# A nanobody against a DUF465 domain-containing protein

Target, a DUF465 domain-containing protein from unclassified Nitrospirota (possibly a single domain of it): MGTIEARLETLKGEHRVLGIRLEELNGRRHLTPEEEVERNTIRKKKLFLKDQMSSIARDPMPSPPSPSGVRRVSPSPA

Starting nanobody, numbered sequentially along the chain: DVQLVESGGGLVHPGGSLRLSCAASGRTSGVVAMGWFRQAPGKDREFVAAILLSRGSTYYADSVQGRFTISRDNDKNSVYLQMNSLKPEDTAVYYCAAEDLRTNPDPRVVFNYWGRGTQVTVSS

All structures and outcomes described here came from computational prediction, not from experiment.

## R102S

The starting nanobody was the first template, the design against which variants were compared until one surpassed it. Its Arg102, in CDR3, had no persistent contact with the target. The model suggested that R102S left affinity far lower than before, and the substitution was dropped. Ser102 made no lasting contact either, so the contacts did not explain the loss. The arginine may have mattered for the loop's shape or charge.

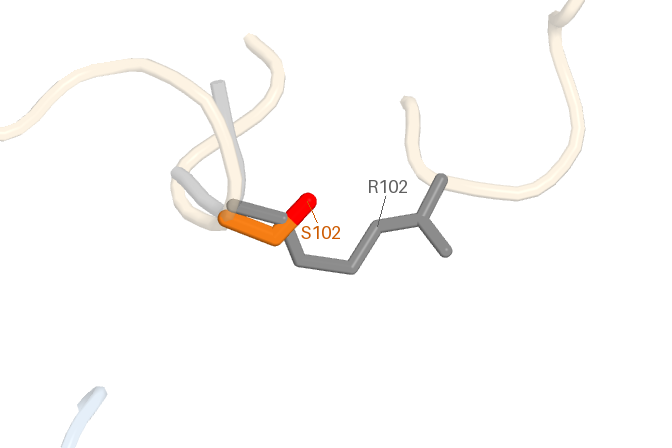
R102S, with no target residue near enough to draw; in the close-ups, old side chains are gray, new ones orange and target residues blue. The close-ups each come from a single predicted structure, whose polar contacts are dashed; the description keeps to bonds found in a majority of the models.

## R108D

Arg108, also in CDR3, lay against the target's Phe48. With R108D, predicted binding weakened sharply, and the template was kept. The model could no longer place the binder reliably. Arginine can lay its long chain and flat, cationic tip over an aromatic ring, which a short, negative aspartate probably could not mimic.

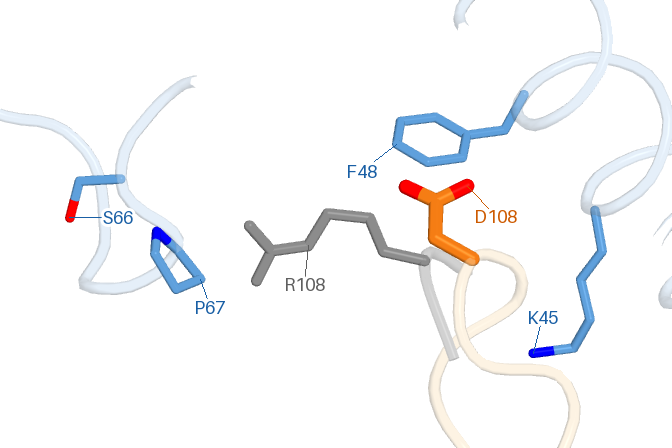
R108D, overlaid on the template's pose, with target Lys45, Phe48, Ser66 and Pro67.

## R55Y

In CDR2, Arg55 rested against Glu24 on a target helix. Relative to the template, the R55Y variant greatly reduced predicted binding and was set aside. No convincing complex emerged. Tyrosine may have been too rigid here, or lacked the positive charge that suits a neighbouring glutamate.

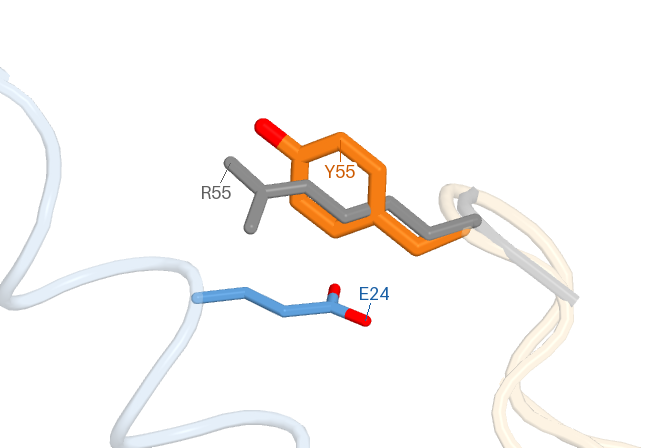
R55Y, overlaid on the template's pose, beside target Glu24.

## V110I

Val110 of CDR3 sat against the target's Glu14 and Leu18. The model suggested that V110I left affinity much lower, so valine stayed. The binding mode became uncertain. Isoleucine keeps valine's hydrophobicity and branching and adds just one carbon, which hinted at very little spare room.

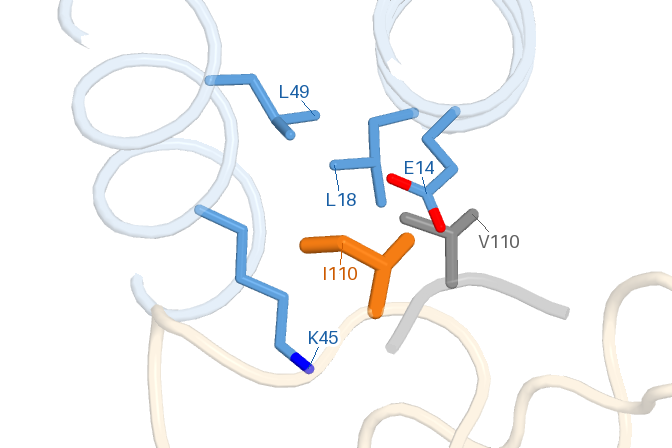
V110I among target Glu14, Leu18, Lys45 and Leu49.

## F111G

The next CDR3 residue, Phe111, covered the target's Glu14 and Val17. With F111G, computed binding fell steeply, and the variant was discarded. It had no well-defined position on the target. Glycine removes the whole side chain and loosens the backbone, and either effect could have undone this contact.

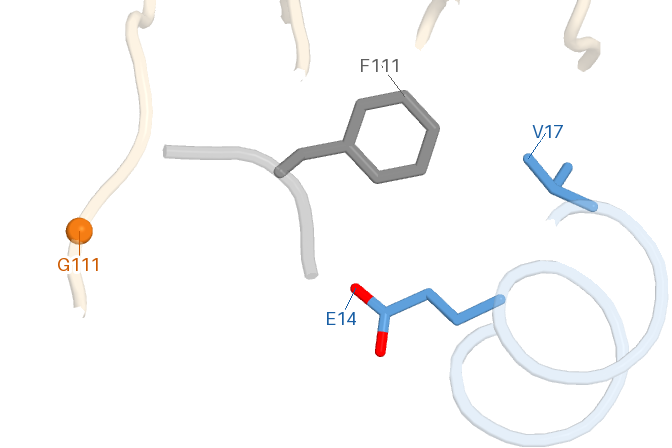
F111G, overlaid on the template's pose, with target Glu14 and Val17.

## R55K

This variant returned to the binder's Arg55, next to the target's Glu24. R55K did essentially nothing to predicted binding, and the template was unchanged. Lys55 leaned on Glu24 as arginine had. Set beside the tyrosine result, this suggested that a long, flexible, positive side chain was what counted, with the exact headgroup secondary.

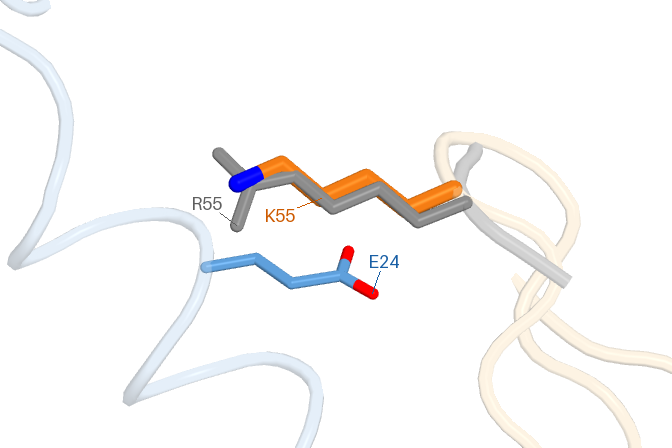
R55K beside target Glu24.

## A50R

Ala50, in CDR2, only grazed the target's Val17. The model suggested that A50R left affinity far below the template's, and it was not kept. No dependable complex was found. Val17 was already in contact with the binder's Phe47, Leu52 and Phe111, so arginine probably forced bulk and charge into a crowded hydrophobic spot.

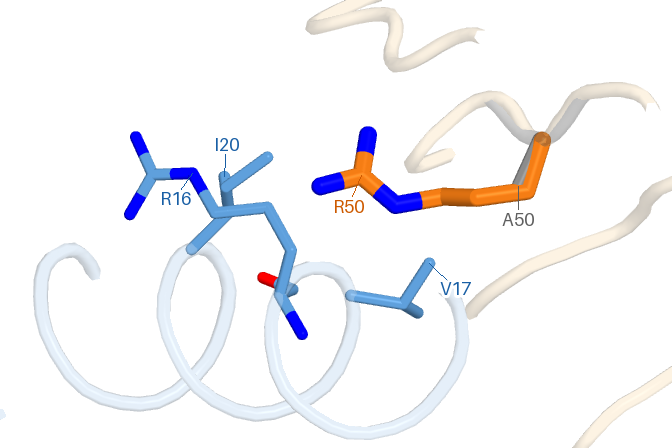
A50R, overlaid on the template's pose, with target Arg16, Val17 and Ile20.

## V110Y

Here tyrosine replaced the binder's Val110, the residue against target Glu14 and Leu18. With V110Y, modelled binding weakened severely, and the template stood. The variant could not be docked with any certainty. A site that had not accepted isoleucine was unlikely to have space for a phenol ring.

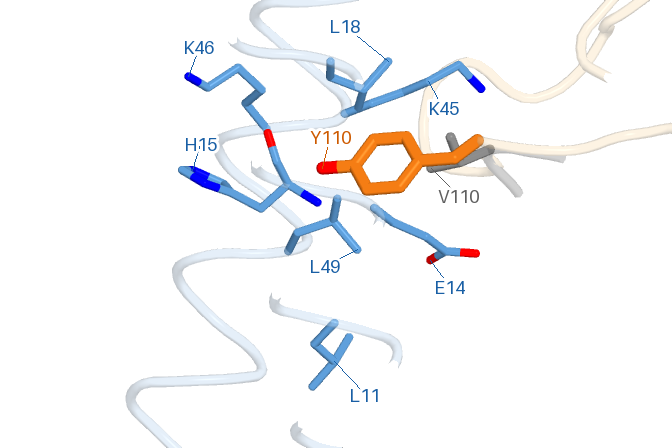
V110Y, overlaid on the template's pose, with target Leu11, Glu14, His15, Leu18, Lys45, Lys46 and Leu49.

## V110A

Alanine tested the same contact, between the binder's Val110 and target Glu14 and Leu18, with a smaller side chain. The V110A variant reduced predicted binding drastically and was dropped. Its placement was again unreliable. Avoiding clashes was apparently not enough, and valine's two methyl groups seemed necessary to fill the space.

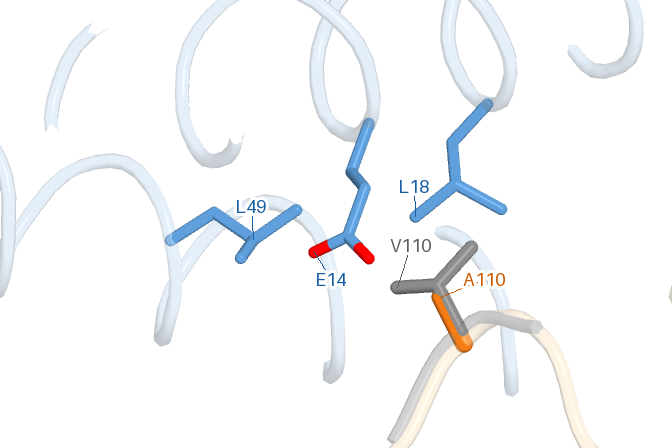
V110A, overlaid on the template's pose, with target Glu14, Leu18 and Leu49.

## F111N

Asparagine replaced the CDR3 ring of Phe111, which lay over target Glu14 and Val17. The model suggested that F111N left affinity much reduced, so phenylalanine remained. No clear binding mode survived. An amide could in principle hydrogen-bond to glutamate, but it probably offered too little nonpolar surface for Val17 and the aliphatic part of Glu14.

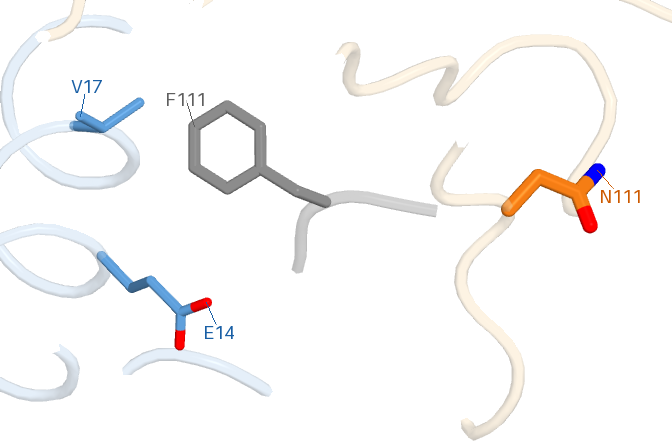
F111N, overlaid on the template's pose, with target Glu14 and Val17.

## V110H

Histidine was next in place of the binder's Val110, against target Glu14 and Leu18. With V110H, expected binding dropped heavily, and the template was retained. The model settled on no trustworthy arrangement. Histidine is both larger and more polar than valine, and the series as a whole pointed to a site that demanded a close match in size and shape.

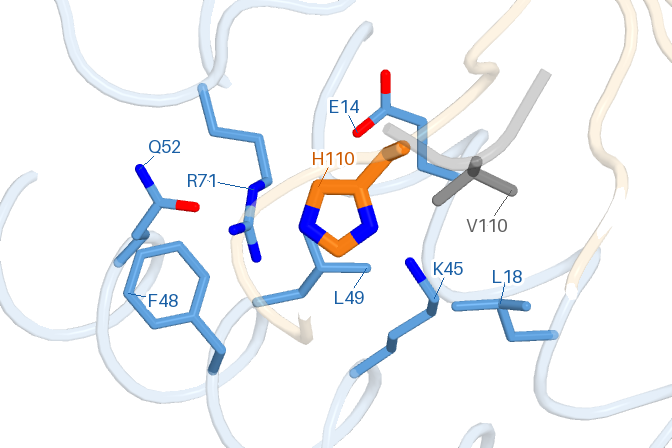
V110H among target Glu14, Leu18, Lys45, Phe48, Leu49, Gln52 and Arg71.

## N104W

Asn104, in CDR3, hydrogen-bonded to the target's Lys45. Relative to the template, N104W cut predicted binding sharply and was not adopted. The complex was left poorly defined. Tryptophan has no side-chain oxygen to accept a hydrogen bond from lysine. Its bulk may also have disturbed the loop, where the backbone of Asp106 and Val109 bonded to the same Lys45.

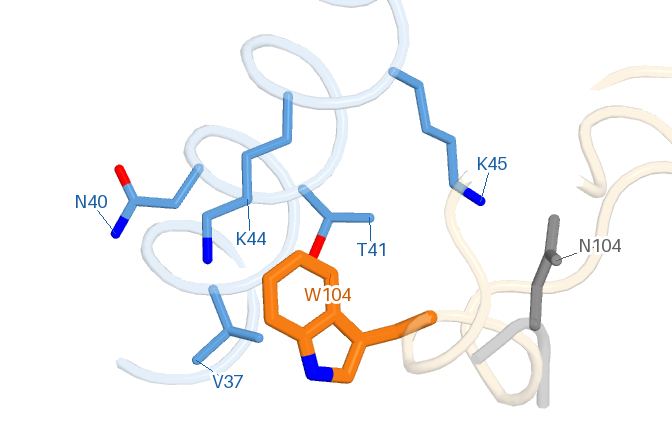
N104W, overlaid on the template's pose, with target Val37, Asn40, Thr41, Lys44 and Lys45.

## F111V

This substitution kept a hydrophobic residue where the binder's Phe111 met target Glu14 and Val17. The model suggested that F111V left affinity far lower, and it was dropped. Once more the docking was uncertain. Together with glycine and asparagine, valine implied that the site needed the reach and broad face of a ring, beyond hydrophobicity alone.

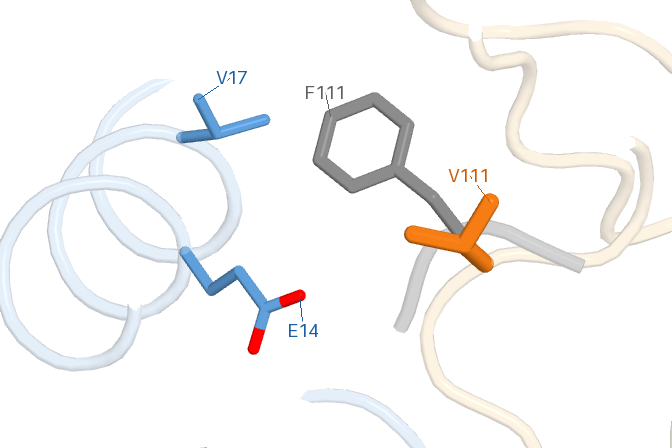
F111V, overlaid on the template's pose, with target Glu14 and Val17.

## L101F

Leu101, in CDR3, nestled against Glu38, Ile42 and Lys45 on a target helix. With L101F, predicted binding improved, and this variant became the template. Phe101 kept the contact with Glu38 and reached Glu34, though it no longer engaged Ile42 or Lys45. The backbone hydrogen bond from the binder's Asp106 to Lys45 also disappeared. Given those losses, the contacts did not fully explain the gain, but the larger, flatter side chain may have covered the helix better.

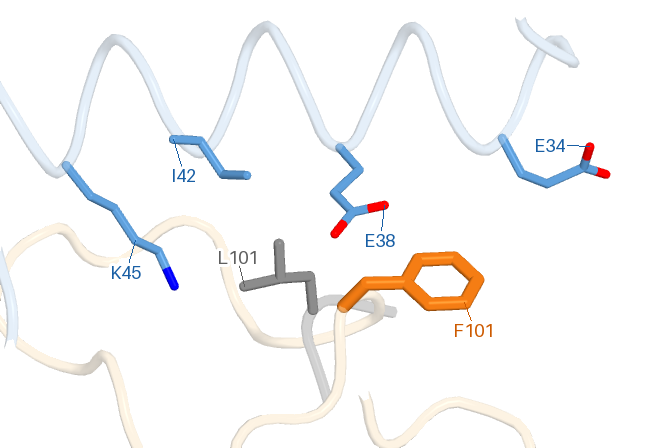
L101F with target Glu34, Glu38, Ile42 and Lys45.

## S57T

On the L101F template, Ser57 of CDR2 just brushed the target's Ile20. The S57T variant greatly reduced computed binding and was not carried forward. Thr57 held no stable contact, the binder shifted on the target, and its Leu52 and Phe111 both came away from target Val17. The added methyl group may have altered the local fit enough to move the whole interface.

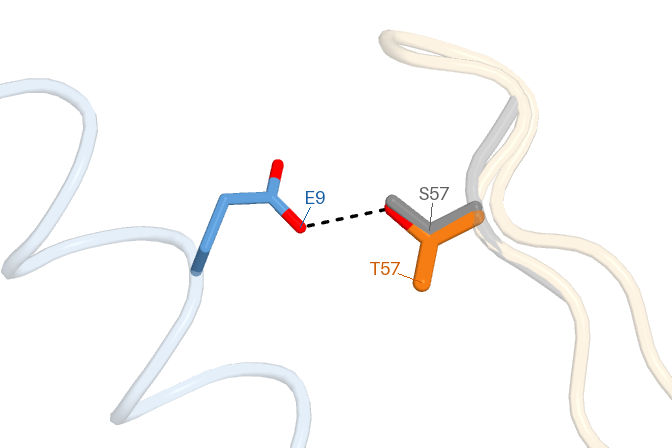
S57T, with the previous binder overlaid on the variant's pose and target Glu9 drawn.

## R108V

Valine replaced Arg108, the CDR3 residue against the target's Phe48. The model suggested that R108V left affinity far below that of the L101F template, which was kept. No reliable complex was obtained. As neither aspartate nor valine could stand in, Phe48 probably needed arginine's length, its cationic tip, or both.

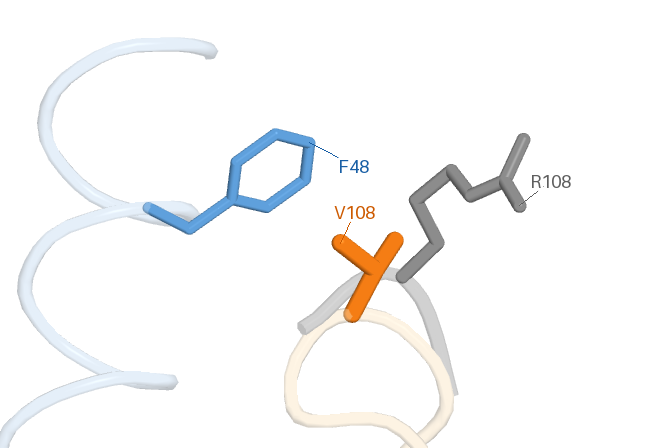
R108V, overlaid on the template's pose, beside target Phe48.

## P107G

Pro107, in CDR3, pressed against the target's Lys45 and Phe48. With P107G, predicted binding weakened, so proline stayed. Gly107 made only glancing contact with those residues. The proline ring probably supplied packing surface while also stiffening this stretch of the loop.

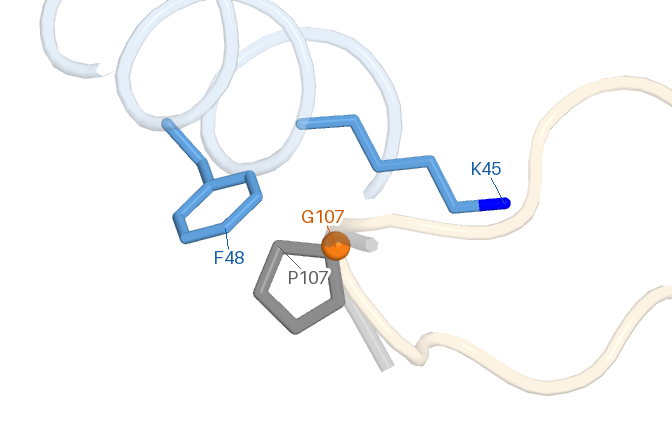
P107G with target Lys45 and Phe48.

## E99L

Glu99, near the start of CDR3, lay at the edge of contact with the target's Val17 and Leu18. Relative to the template, the E99L variant improved predicted binding, and E99L/L101F became the new template. Leu99 itself was still only in marginal contact with that pair. The gains came elsewhere: framework Phe37 met target Glu14, and the binder's Phe101 picked up target Thr41 and Ile42. Removing a charge beside a hydrophobic patch plausibly let the surrounding residues settle more closely.

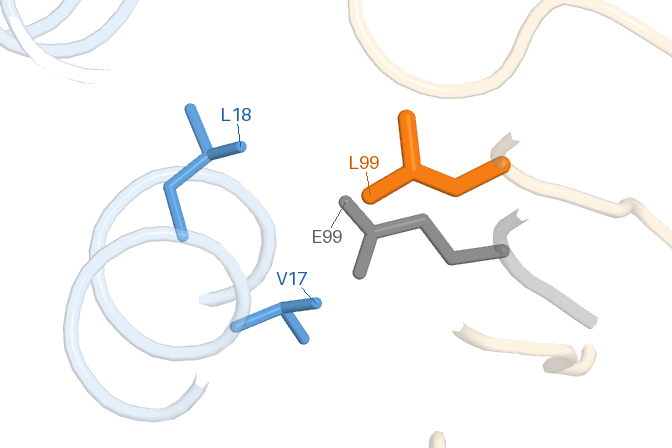
E99L with target Val17 and Leu18.

## T58S

Thr58, in CDR2, made light contact with the target's Ile20. The model suggested that T58S left affinity about where it was, and the template did not change. Ser58 had no persistent contact. The binder's Ser54 gained a hydrogen bond to target Glu24 while its Leu52 lost contact with target Val17, changes that may have offset each other.

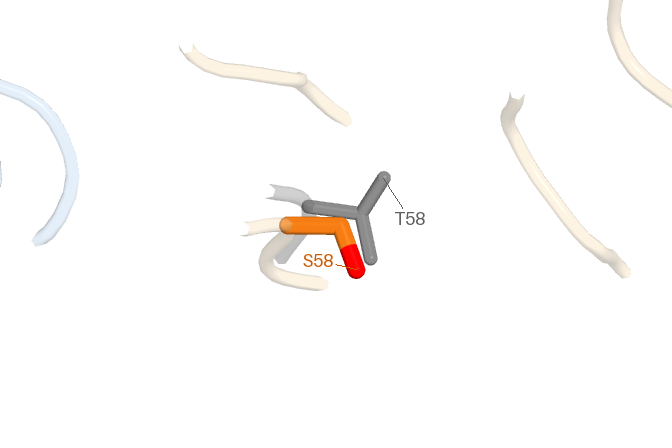
T58S, with no target residue near enough to draw.

## The resulting design

The best design was E99L/L101F: DVQLVESGGGLVHPGGSLRLSCAASGRTSGVVAMGWFRQAPGKDREFVAAILLSRGSTYYADSVQGRFTISRDNDKNSVYLQMNSLKPEDTAVYYCAALDFRTNPDPRVVFNYWGRGTQVTVSS

It was predicted to bind far better than the starting nanobody, with a confidently modelled interface. In that complex, the binder's Phe101 touched target Leu18, Glu38, Thr41, Ile42 and Lys45, and the backbone hydrogen bond from its Asp106 to Lys45 was present again.

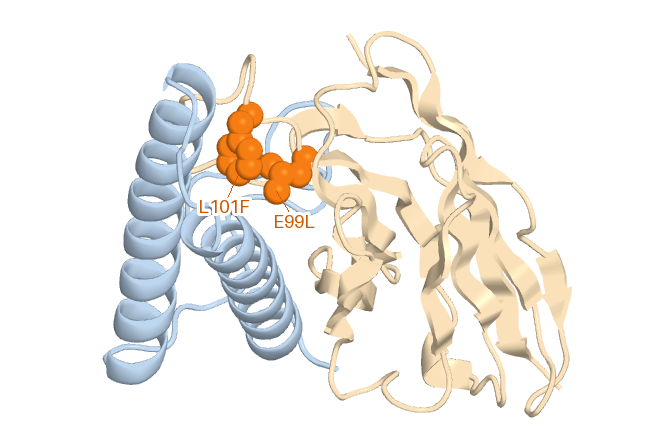
The final complex, with the target pale blue, the binder pale orange and the side chains changed from the start as orange spheres.

## What this target wants

The predictions favored a binder whose CDR3 spanned two helical stretches of the target. Against target Glu14, Val17 and Leu18, they called for valine at binder position 110, where larger and smaller residues alike were costly, and a phenylalanine ring at 111. Nearby, leucine was preferred to glutamate at 99. Along the stretch from target Glu38 to Phe48, they favored phenylalanine over leucine at binder position 101, asparagine at 104 to hydrogen-bond with Lys45, proline at 107, and arginine at 108 against Phe48.

In CDR2, the predictions favored a small residue at 50 and a flexible, positive one at 55, while 58 accepted threonine or serine. The binder's Val32, Leu52, Tyr59, Phe37 and framework residues 43 to 47 also contributed to the modelled interface, but were never varied.

The changes to avoid, on these predictions, were bulk at 50 or 104, any shortening at 108 or 111, and loss of the proline ring at 107. Sparse contact did not make a position free to change, since replacing the binder's Arg102 or Ser57 carried a large predicted cost. Both predicted gains came from larger or less polar hydrophobic side chains early in CDR3, with the rest of the loop left intact.